The starting design was a 126-residue nanobody set against a DUF2249 domain-containing protein from Propionibacteriales.

Target sequence: MATQLNLAKAPARHGGCGCGCGDASDATPELLASSLPKVVRHGAIIGGLTSMKPGQKVVLVVDHDPLPLLTQLNRVAPDALDLAYLERGPELFRLEFTRR

Starting nanobody: DVQLVESGGGLVQAGGSLRVSCAASGRISSRSVMGWFRQAPGKEREFVAAINRRDGSTYYADSVKGRFTISRDSAKNTVYLQMNSLKPEDTAVYYCAANNFSVLDYFGYEGLINYWGQGTQVTVSS

Predicted structure:
């Protein structure tokens, strides 16, 4: 009776494929805004971003430039995060937040 | 604590030039964008110009492109706004501002500004 347990250690990763241009085996996790129910979306995003530990990153993926969310985030946590755009439309926006 | 102090405002004739400056004191992030807003009497405060302090890139409101130039002193936490070809409609209180985001064109959204100066009056007479 043979037992086999030998799977690749780094499974396709939860993020999936478009991960990296190159060797991104530790690609920053992505949060798809559309996967969150609209009624809690802003609060869930803000809560998640502001609860990261210093140095942690996440990429928020949205289908529009989320200026209302950014304004709210700046009001509630004005020095908590750095922002860099990885992709700025026209169809898809990827915002990398880094917890300070 | 970050403080922004403007200077250089005054009265100038239409068609003239004026330079205002803003010095930042306290612990301001190297990622901060600094720039200028203005508010004319009875109007909403509006974006004028911004500069990324790290790489020197600039962003201007359409109403001032080609007439105004924002610049930085690479040795200091100071930015300048050179205003040429001034018009009476440029009359306003000019406010220095800074935000913690490193995204230059978002400087125009007042809700994203973290620090404000007290303002300096610029008056352009015809």
């Amino acid at each position: 009776m043979a037992t086999q347990l030998n799977l690749a250690k780094a499974p396709a990763r939860h993020g999936g494929c478009g991960c990296g241009c190159g060797d991104a085996s530790d690609a920053t996790p992505e949060l798809l805004a559309s996967s969150l129910p609209k009624v809690v979306r802003h609060g869930a995003i803000i809560g998640g971003l502001t609860s990261m530990k210093p140095g942690q990153k996440v990429v928020l993926v949205v289908d529009h430039d989320p200026l209302p969310l950014l304004t709210q985030l700046n009001r509630v946590a004005p020095d908590a995060l750095d922002l860099a755009y990885l992709e700025r439309g026209p169809e898809l926006f990827r915002l990398e937040f880094t917890r300070r | 604590d970050v403080q922004l102090v403007e200077s250089g405002g005054g009265l100038v004739q239409a068609g003239g030039s004026l330079r205002v400056s803003c010095a930042a004191s306290g612990r301001i992030s190297s990622r901060s964008v600094m720039g200028w807003f203005r508010q004319a009497p009875g109007k909403e405060r509006e974006f004028v110009a911004a500069i990324n302090r790290r790489d020197g890139s600039t962003y201007y409101a359409d109403s001032v492109k080609g007439r105004f130039t924002i610049s930085r002193d690479s040795a200091k936490n100071t930015v300048y706004l050179q205003m040429n070809s001034l018009k009476p409609e440029d009359t306003a209180v000019y406010y220095c501002a800074a935000n913690n985001f490193s995204v230059l064109d978002y400087f125009g959204y007042e809700g994203l500004i973290n620090y404000w100066g007290q303002g300096t009056q610029v008056t352009v007479s015809s």

Numbered sequentially along each chain, the nanobody sat mainly on its CDR3 loop, which lay across a target helix and a neighbouring strand. Its Phe101, Val103, Tyr106, Tyr109 and Leu112 covered a hydrophobic patch formed by the target's Leu67, Leu70, Leu83 and Tyr85. At the edges, the binder's Gly111 and Asn114 hydrogen-bonded to target Asn74, and its Asp105 and Arg31 (in CDR1) formed salt bridges with target Arg88 and Asp82, respectively. All structures and effects on binding described here were computed, not measured.

The first variant was N100D+Y106G. The binder's Asn100 had hydrogen-bonded to target Asp79 and the Pro78 backbone and leaned on target Arg100. Tyr106 had touched target Asp65, Leu67, Leu70 and Tyr85, with hydrogen bonds to Asp65 and Tyr85. The pair was predicted to impair binding, and no reliable pose emerged. Stripping off a large ring and placing an acid near Asp79 were both plausible causes.

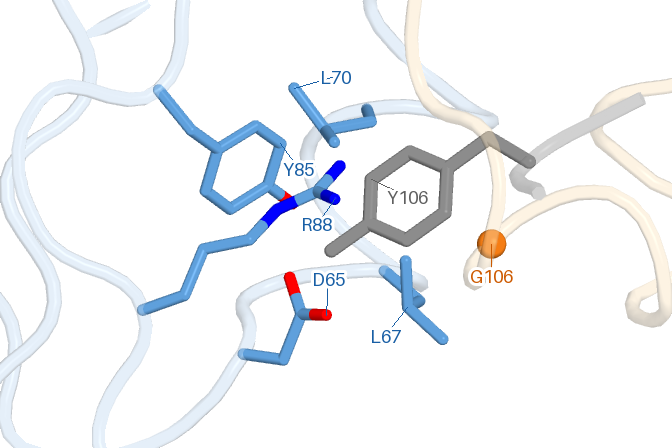
Y106G near target Asp65, Leu67, Leu70, Tyr85 and Arg88, with the old side chain gray, the new one orange and target residues blue. The close-ups each come from a single predicted structure, whose polar contacts are dashed; the text follows the consensus of the predictions, so the two can differ.

L112H+Y115N replaced a leucine resting on target Leu70 and a tyrosine that grazed Asp79. Predicted binding was impaired, leaving the pose uncertain. Histidine may have been too polar a partner for Leu70, though neither swap was tried alone.

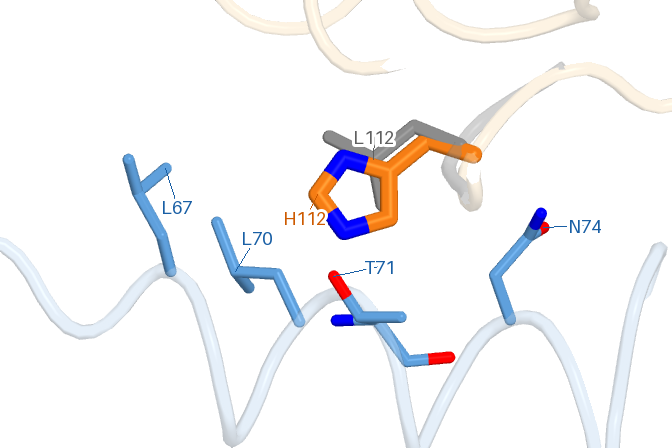
L112H, laid onto the earlier design's pose, near target Leu67, Leu70, Thr71 and Asn74.

F101R exchanged the ring lying against target Leu83 for arginine. This was predicted to impair binding, and the nanobody could not be placed with confidence. A charge was probably a poor match for that hydrophobic surface.

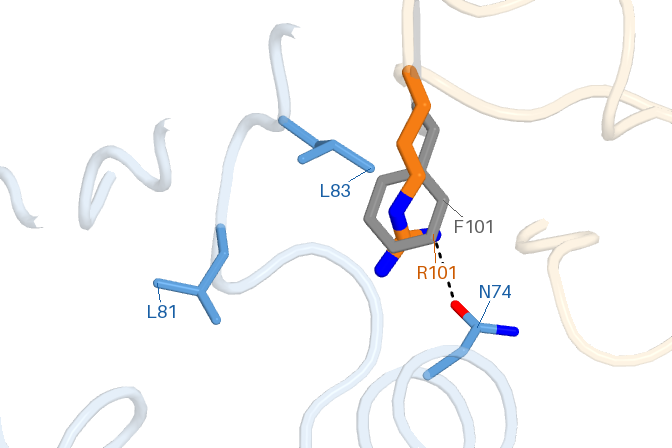
F101R beside target Asn74, Leu81 and Leu83.

F101W+Y106L altered the same ring on Leu83, along with the tyrosine spanning target Asp65, Leu67, Leu70 and Tyr85. The variant was predicted to improve binding greatly and became the best design so far. Trp101 reached target Leu73, Asn74 and Leu83 and hydrogen-bonded to Asn74, while Leu106 kept only the Leu70 contact. The larger indole may have bridged helix and strand better, but the credit belonged to the pair.

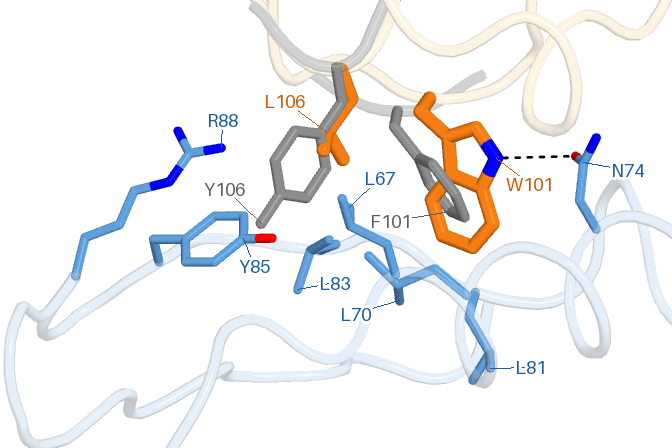
F101W+Y106L among target Leu67, Leu70, Asn74, Leu81, Leu83, Tyr85 and Arg88.

On this new background, I113A shortened a side chain that only brushed target Asn74. The model predicted that it would impair binding severely. Ala113 made no lasting contact, and the hydrogen bonds from binder Asn100 to the Pro78 backbone and from the Gly111 backbone to Asn74 disappeared, although Trp101 touched more of the target. Ile113 probably supported the shape of the loop.

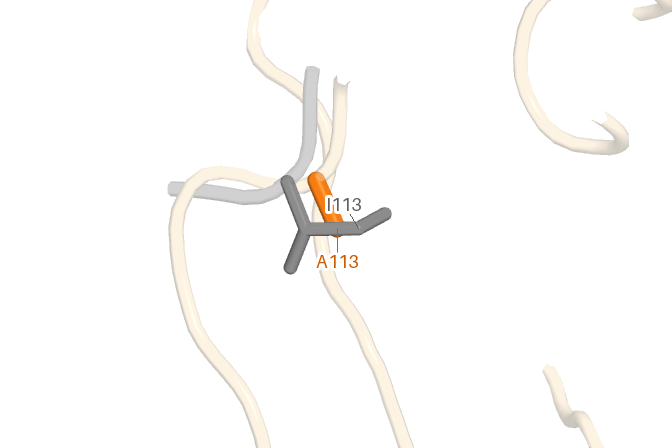
I113A, with no target residue near enough to be drawn.

N100L+W101L changed the asparagine now bonded to target Pro78 and Arg100, and the tryptophan lying on Leu73, Asn74 and Leu83. Together the swaps were predicted to impair binding. Leu100 rested on target Asp79 and kept its backbone bond to Arg100, but Leu101 merely skimmed Leu81. The binder's Leu106 also left Leu70, and Gly111 let go of Asn74. Leucine seemed too small to fill the indole's place.

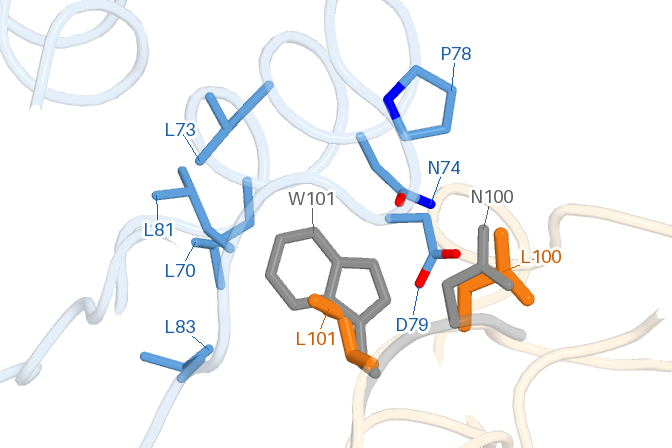
N100L+W101L near target Leu70, Leu73, Asn74, Pro78, Asp79, Leu81 and Leu83.

In D105N+L106R, the old residues had supplied the salt bridge to target Arg88 and packing against Leu70. The prediction was for impaired binding. Asn105 kept a hydrogen bond to Arg88, while Arg106 lay on Tyr85 and paired with Asp65 but brought its positive charge close to Arg88. The new salt bridge apparently did not make up for the lost one, the repulsion and the loss of leucine packing.

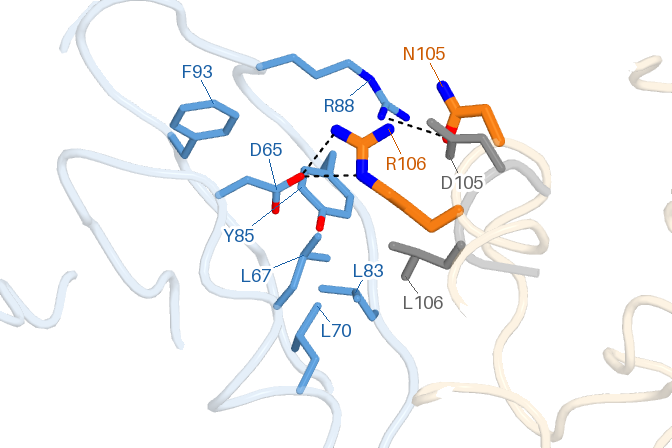
D105N+L106R near target Asp65, Leu67, Leu70, Leu83, Tyr85, Arg88 and Phe93.

N100K+L106K+Y109Q replaced the binder's contacts with target Pro78 and Arg100, with Leu70, and with Leu67, respectively. These swaps were predicted to impair binding greatly and gave no dependable pose. Polar side chains over the leucines, and lysines near two target arginines, could each have contributed.

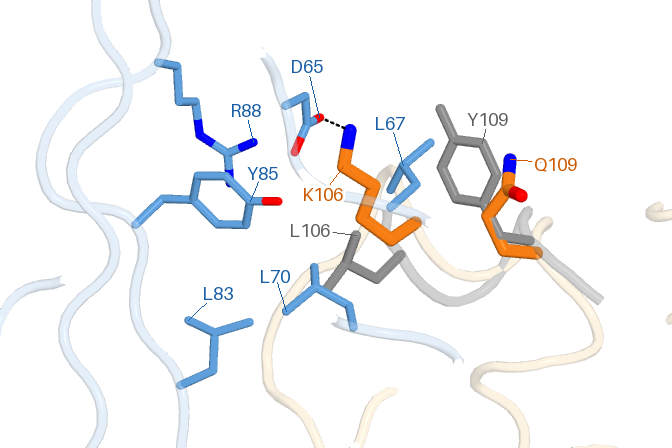
L106K and Y109Q near target Asp65, Leu67, Leu70, Leu83, Tyr85 and Arg88.

V103I+Y109R+I113V changed the valine on target Leu83 and Tyr85, the tyrosine on Leu67 and the isoleucine at the fringe of Asn74. Predicted binding was much impaired, again without a trustworthy pose. Arginine may have suited Leu67 poorly, and shortening Ile113 echoed the alanine result, but the effects could not be separated.

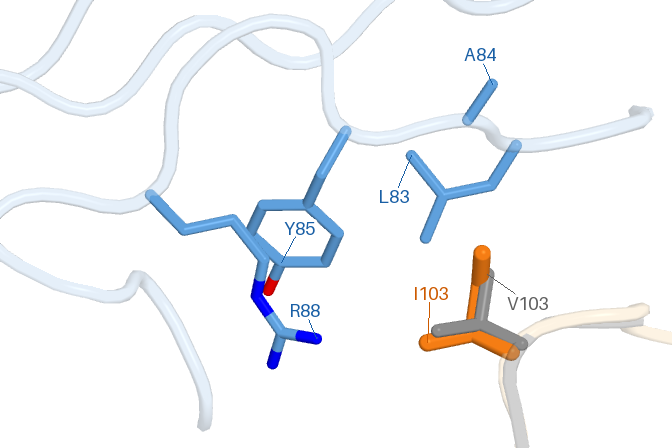
V103I beside target Leu83, Ala84, Tyr85 and Arg88.

L106F+N114H put rings in place of the leucine on target Leu70 and the asparagine bonded to Asn74. A large impairment of binding was predicted. Phe106 spread over target Leu67, Leu70, Leu83 and Tyr85, and His114 still bonded to Asn74. However, Trp101 traded its Asn74 hydrogen bond for one to the Leu81 backbone, and binder Asn100 lost both of its bonds. The added bulk may have shifted the loop.

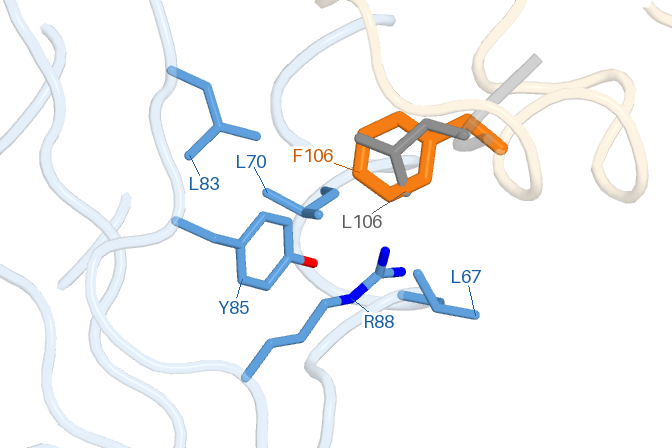
L106F among target Leu67, Leu70, Leu83, Tyr85 and Arg88.

V103F+I113N revisited the valine on target Leu83 and Tyr85 and the isoleucine near Asn74. This combination was predicted to impair binding sharply. Phe103 added a contact with target Ala84, but Asn113 made no stable one, and the same two hydrogen bonds vanished as with I113A. That resemblance suggested a problem at position 113, without clearing the phenylalanine.

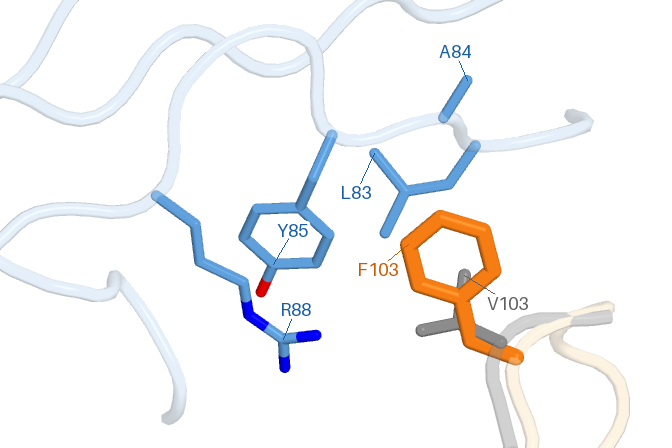
V103F beside target Leu83, Ala84, Tyr85 and Arg88.

N114D turned the amide bonded to target Asn74 into an acid. The swap was predicted to impair binding. Asp114 kept that bond, yet the links from binder Asn100 to Pro78 and from Gly111 to Asn74 broke. Aspartate cannot donate a side-chain hydrogen bond, and its charge may have unsettled this polar network.

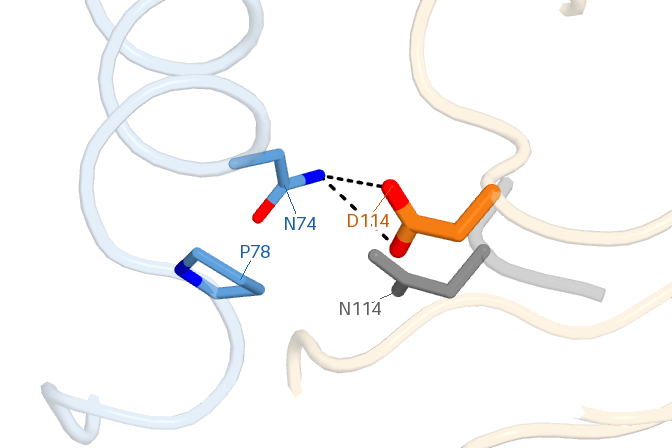
N114D near target Asn74 and Pro78.

N52S+G108K+Y109H changed two residues with no persistent target contact, in CDR2 and CDR3, and the tyrosine on target Leu67. It was predicted to improve binding, so all three swaps were carried forward. His109 still lay on Leu67, and Ser52 and Lys108 stayed clear of the target. The contacts did not explain the gain.

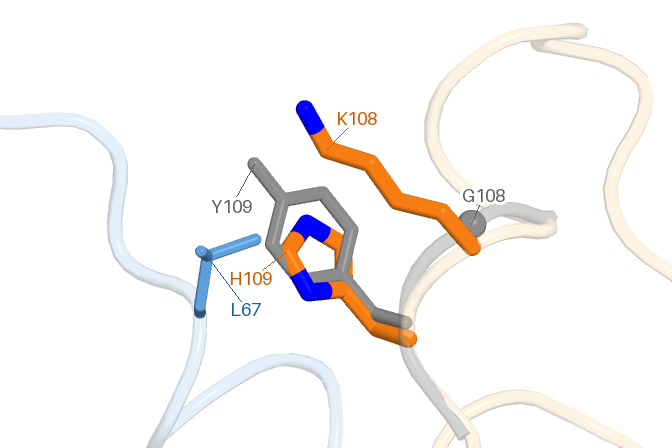
G108K and Y109H with target Leu67.

N100L was then tried alone, replacing the asparagine bonded to target Pro78 and Arg100. It was predicted to leave binding essentially unchanged and was not kept. Leu100 gave up the Pro78 bond, rested on Asp79 and retained the backbone bond to Arg100, while the backbone of binder Leu112 gained a bond to Asn74. The asparagine thus appeared dispensable, which pointed to W101L as the likelier cost in the earlier pair.

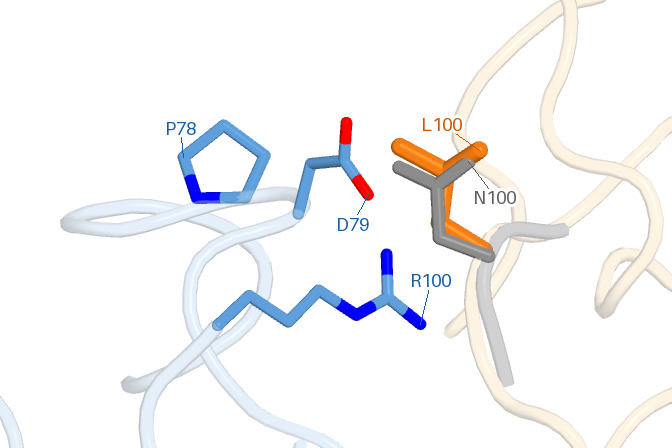
N100L near target Pro78, Asp79 and Arg100.

L106G removed the side chain touching target Leu70. Binding was predicted to be badly impaired, and no convincing pose remained. Glycine probably left the hydrophobic patch uncovered and made the loop more flexible.

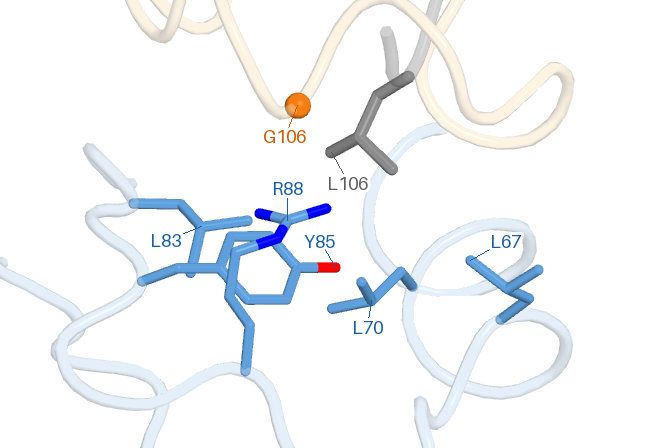
L106G near target Leu67, Leu70, Leu83, Tyr85 and Arg88.

N99S shortened a CDR3 residue that had no regular contact with the target. It was predicted to improve binding greatly and was kept. Ser99 did not engage the target either, but Trp101 gained target Phe97 and Leu106 gained Tyr85, while Leu112 left Thr71. The smaller residue may have let the loop settle more favorably.

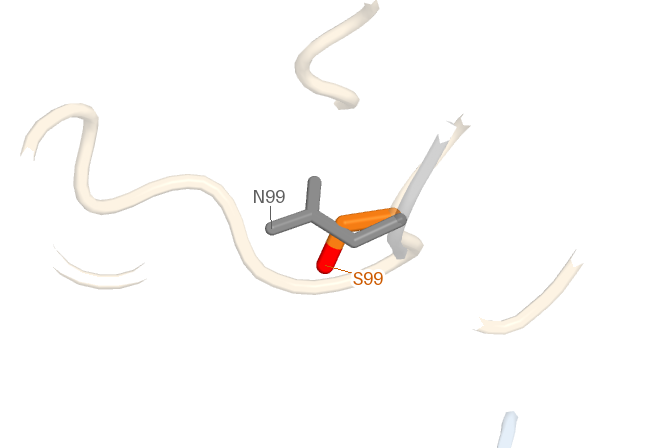
N99S, with no target residue close enough to appear.

The best design overall carried N52S+N99S+F101W+Y106L+G108K+Y109H. Its interface was modelled with confidence, and its predicted binding was far better than that of the start.

Final nanobody: DVQLVESGGGLVQAGGSLRVSCAASGRISSRSVMGWFRQAPGKEREFVAAISRRDGSTYYADSVKGRFTISRDSAKNTVYLQMNSLKPEDTAVYYCAASNWSVLDLFKHEGLINYWGQGTQVTVSS

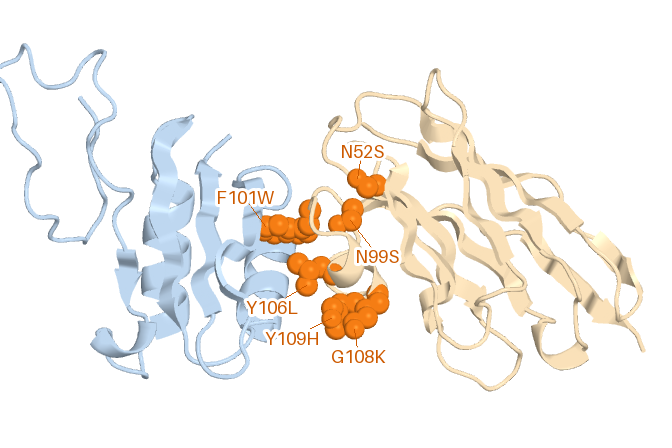
The final complex, with the target pale blue, the binder pale orange and the side chains that differ from the start as orange spheres.

The predictions favored a CDR3 that covered the hydrophobic surface between the target's helix and strands. Binder position 101 did best with tryptophan, which reached target Leu73, Asn74, Leu83 and Phe97. Aliphatic side chains carried much of the rest: Val103 on Leu83 and Tyr85, Leu106 on Tyr85, and Leu112 on Leu70. At 109, either histidine or tyrosine could cover Leu67. Around this core, the predictions favored Asp105 opposite target Arg88, and Asn114 with the backbone of Gly111 and Ile113 bonding to Asn74. They also favored isoleucine at 113 and serine at 99, probably for loop shape, while position 100 tolerated leucine.

The swaps to avoid, on the same computed evidence, were arginine at 101, glycine at 106, alanine at 113 and aspartate at 114. Variants with positive charges at 106 or 109, or phenylalanine at 103 or 106, also fared poorly, though always alongside other swaps. Extra hydrophobic contacts were not enough in variants that lost hydrogen bonds to target Asn74.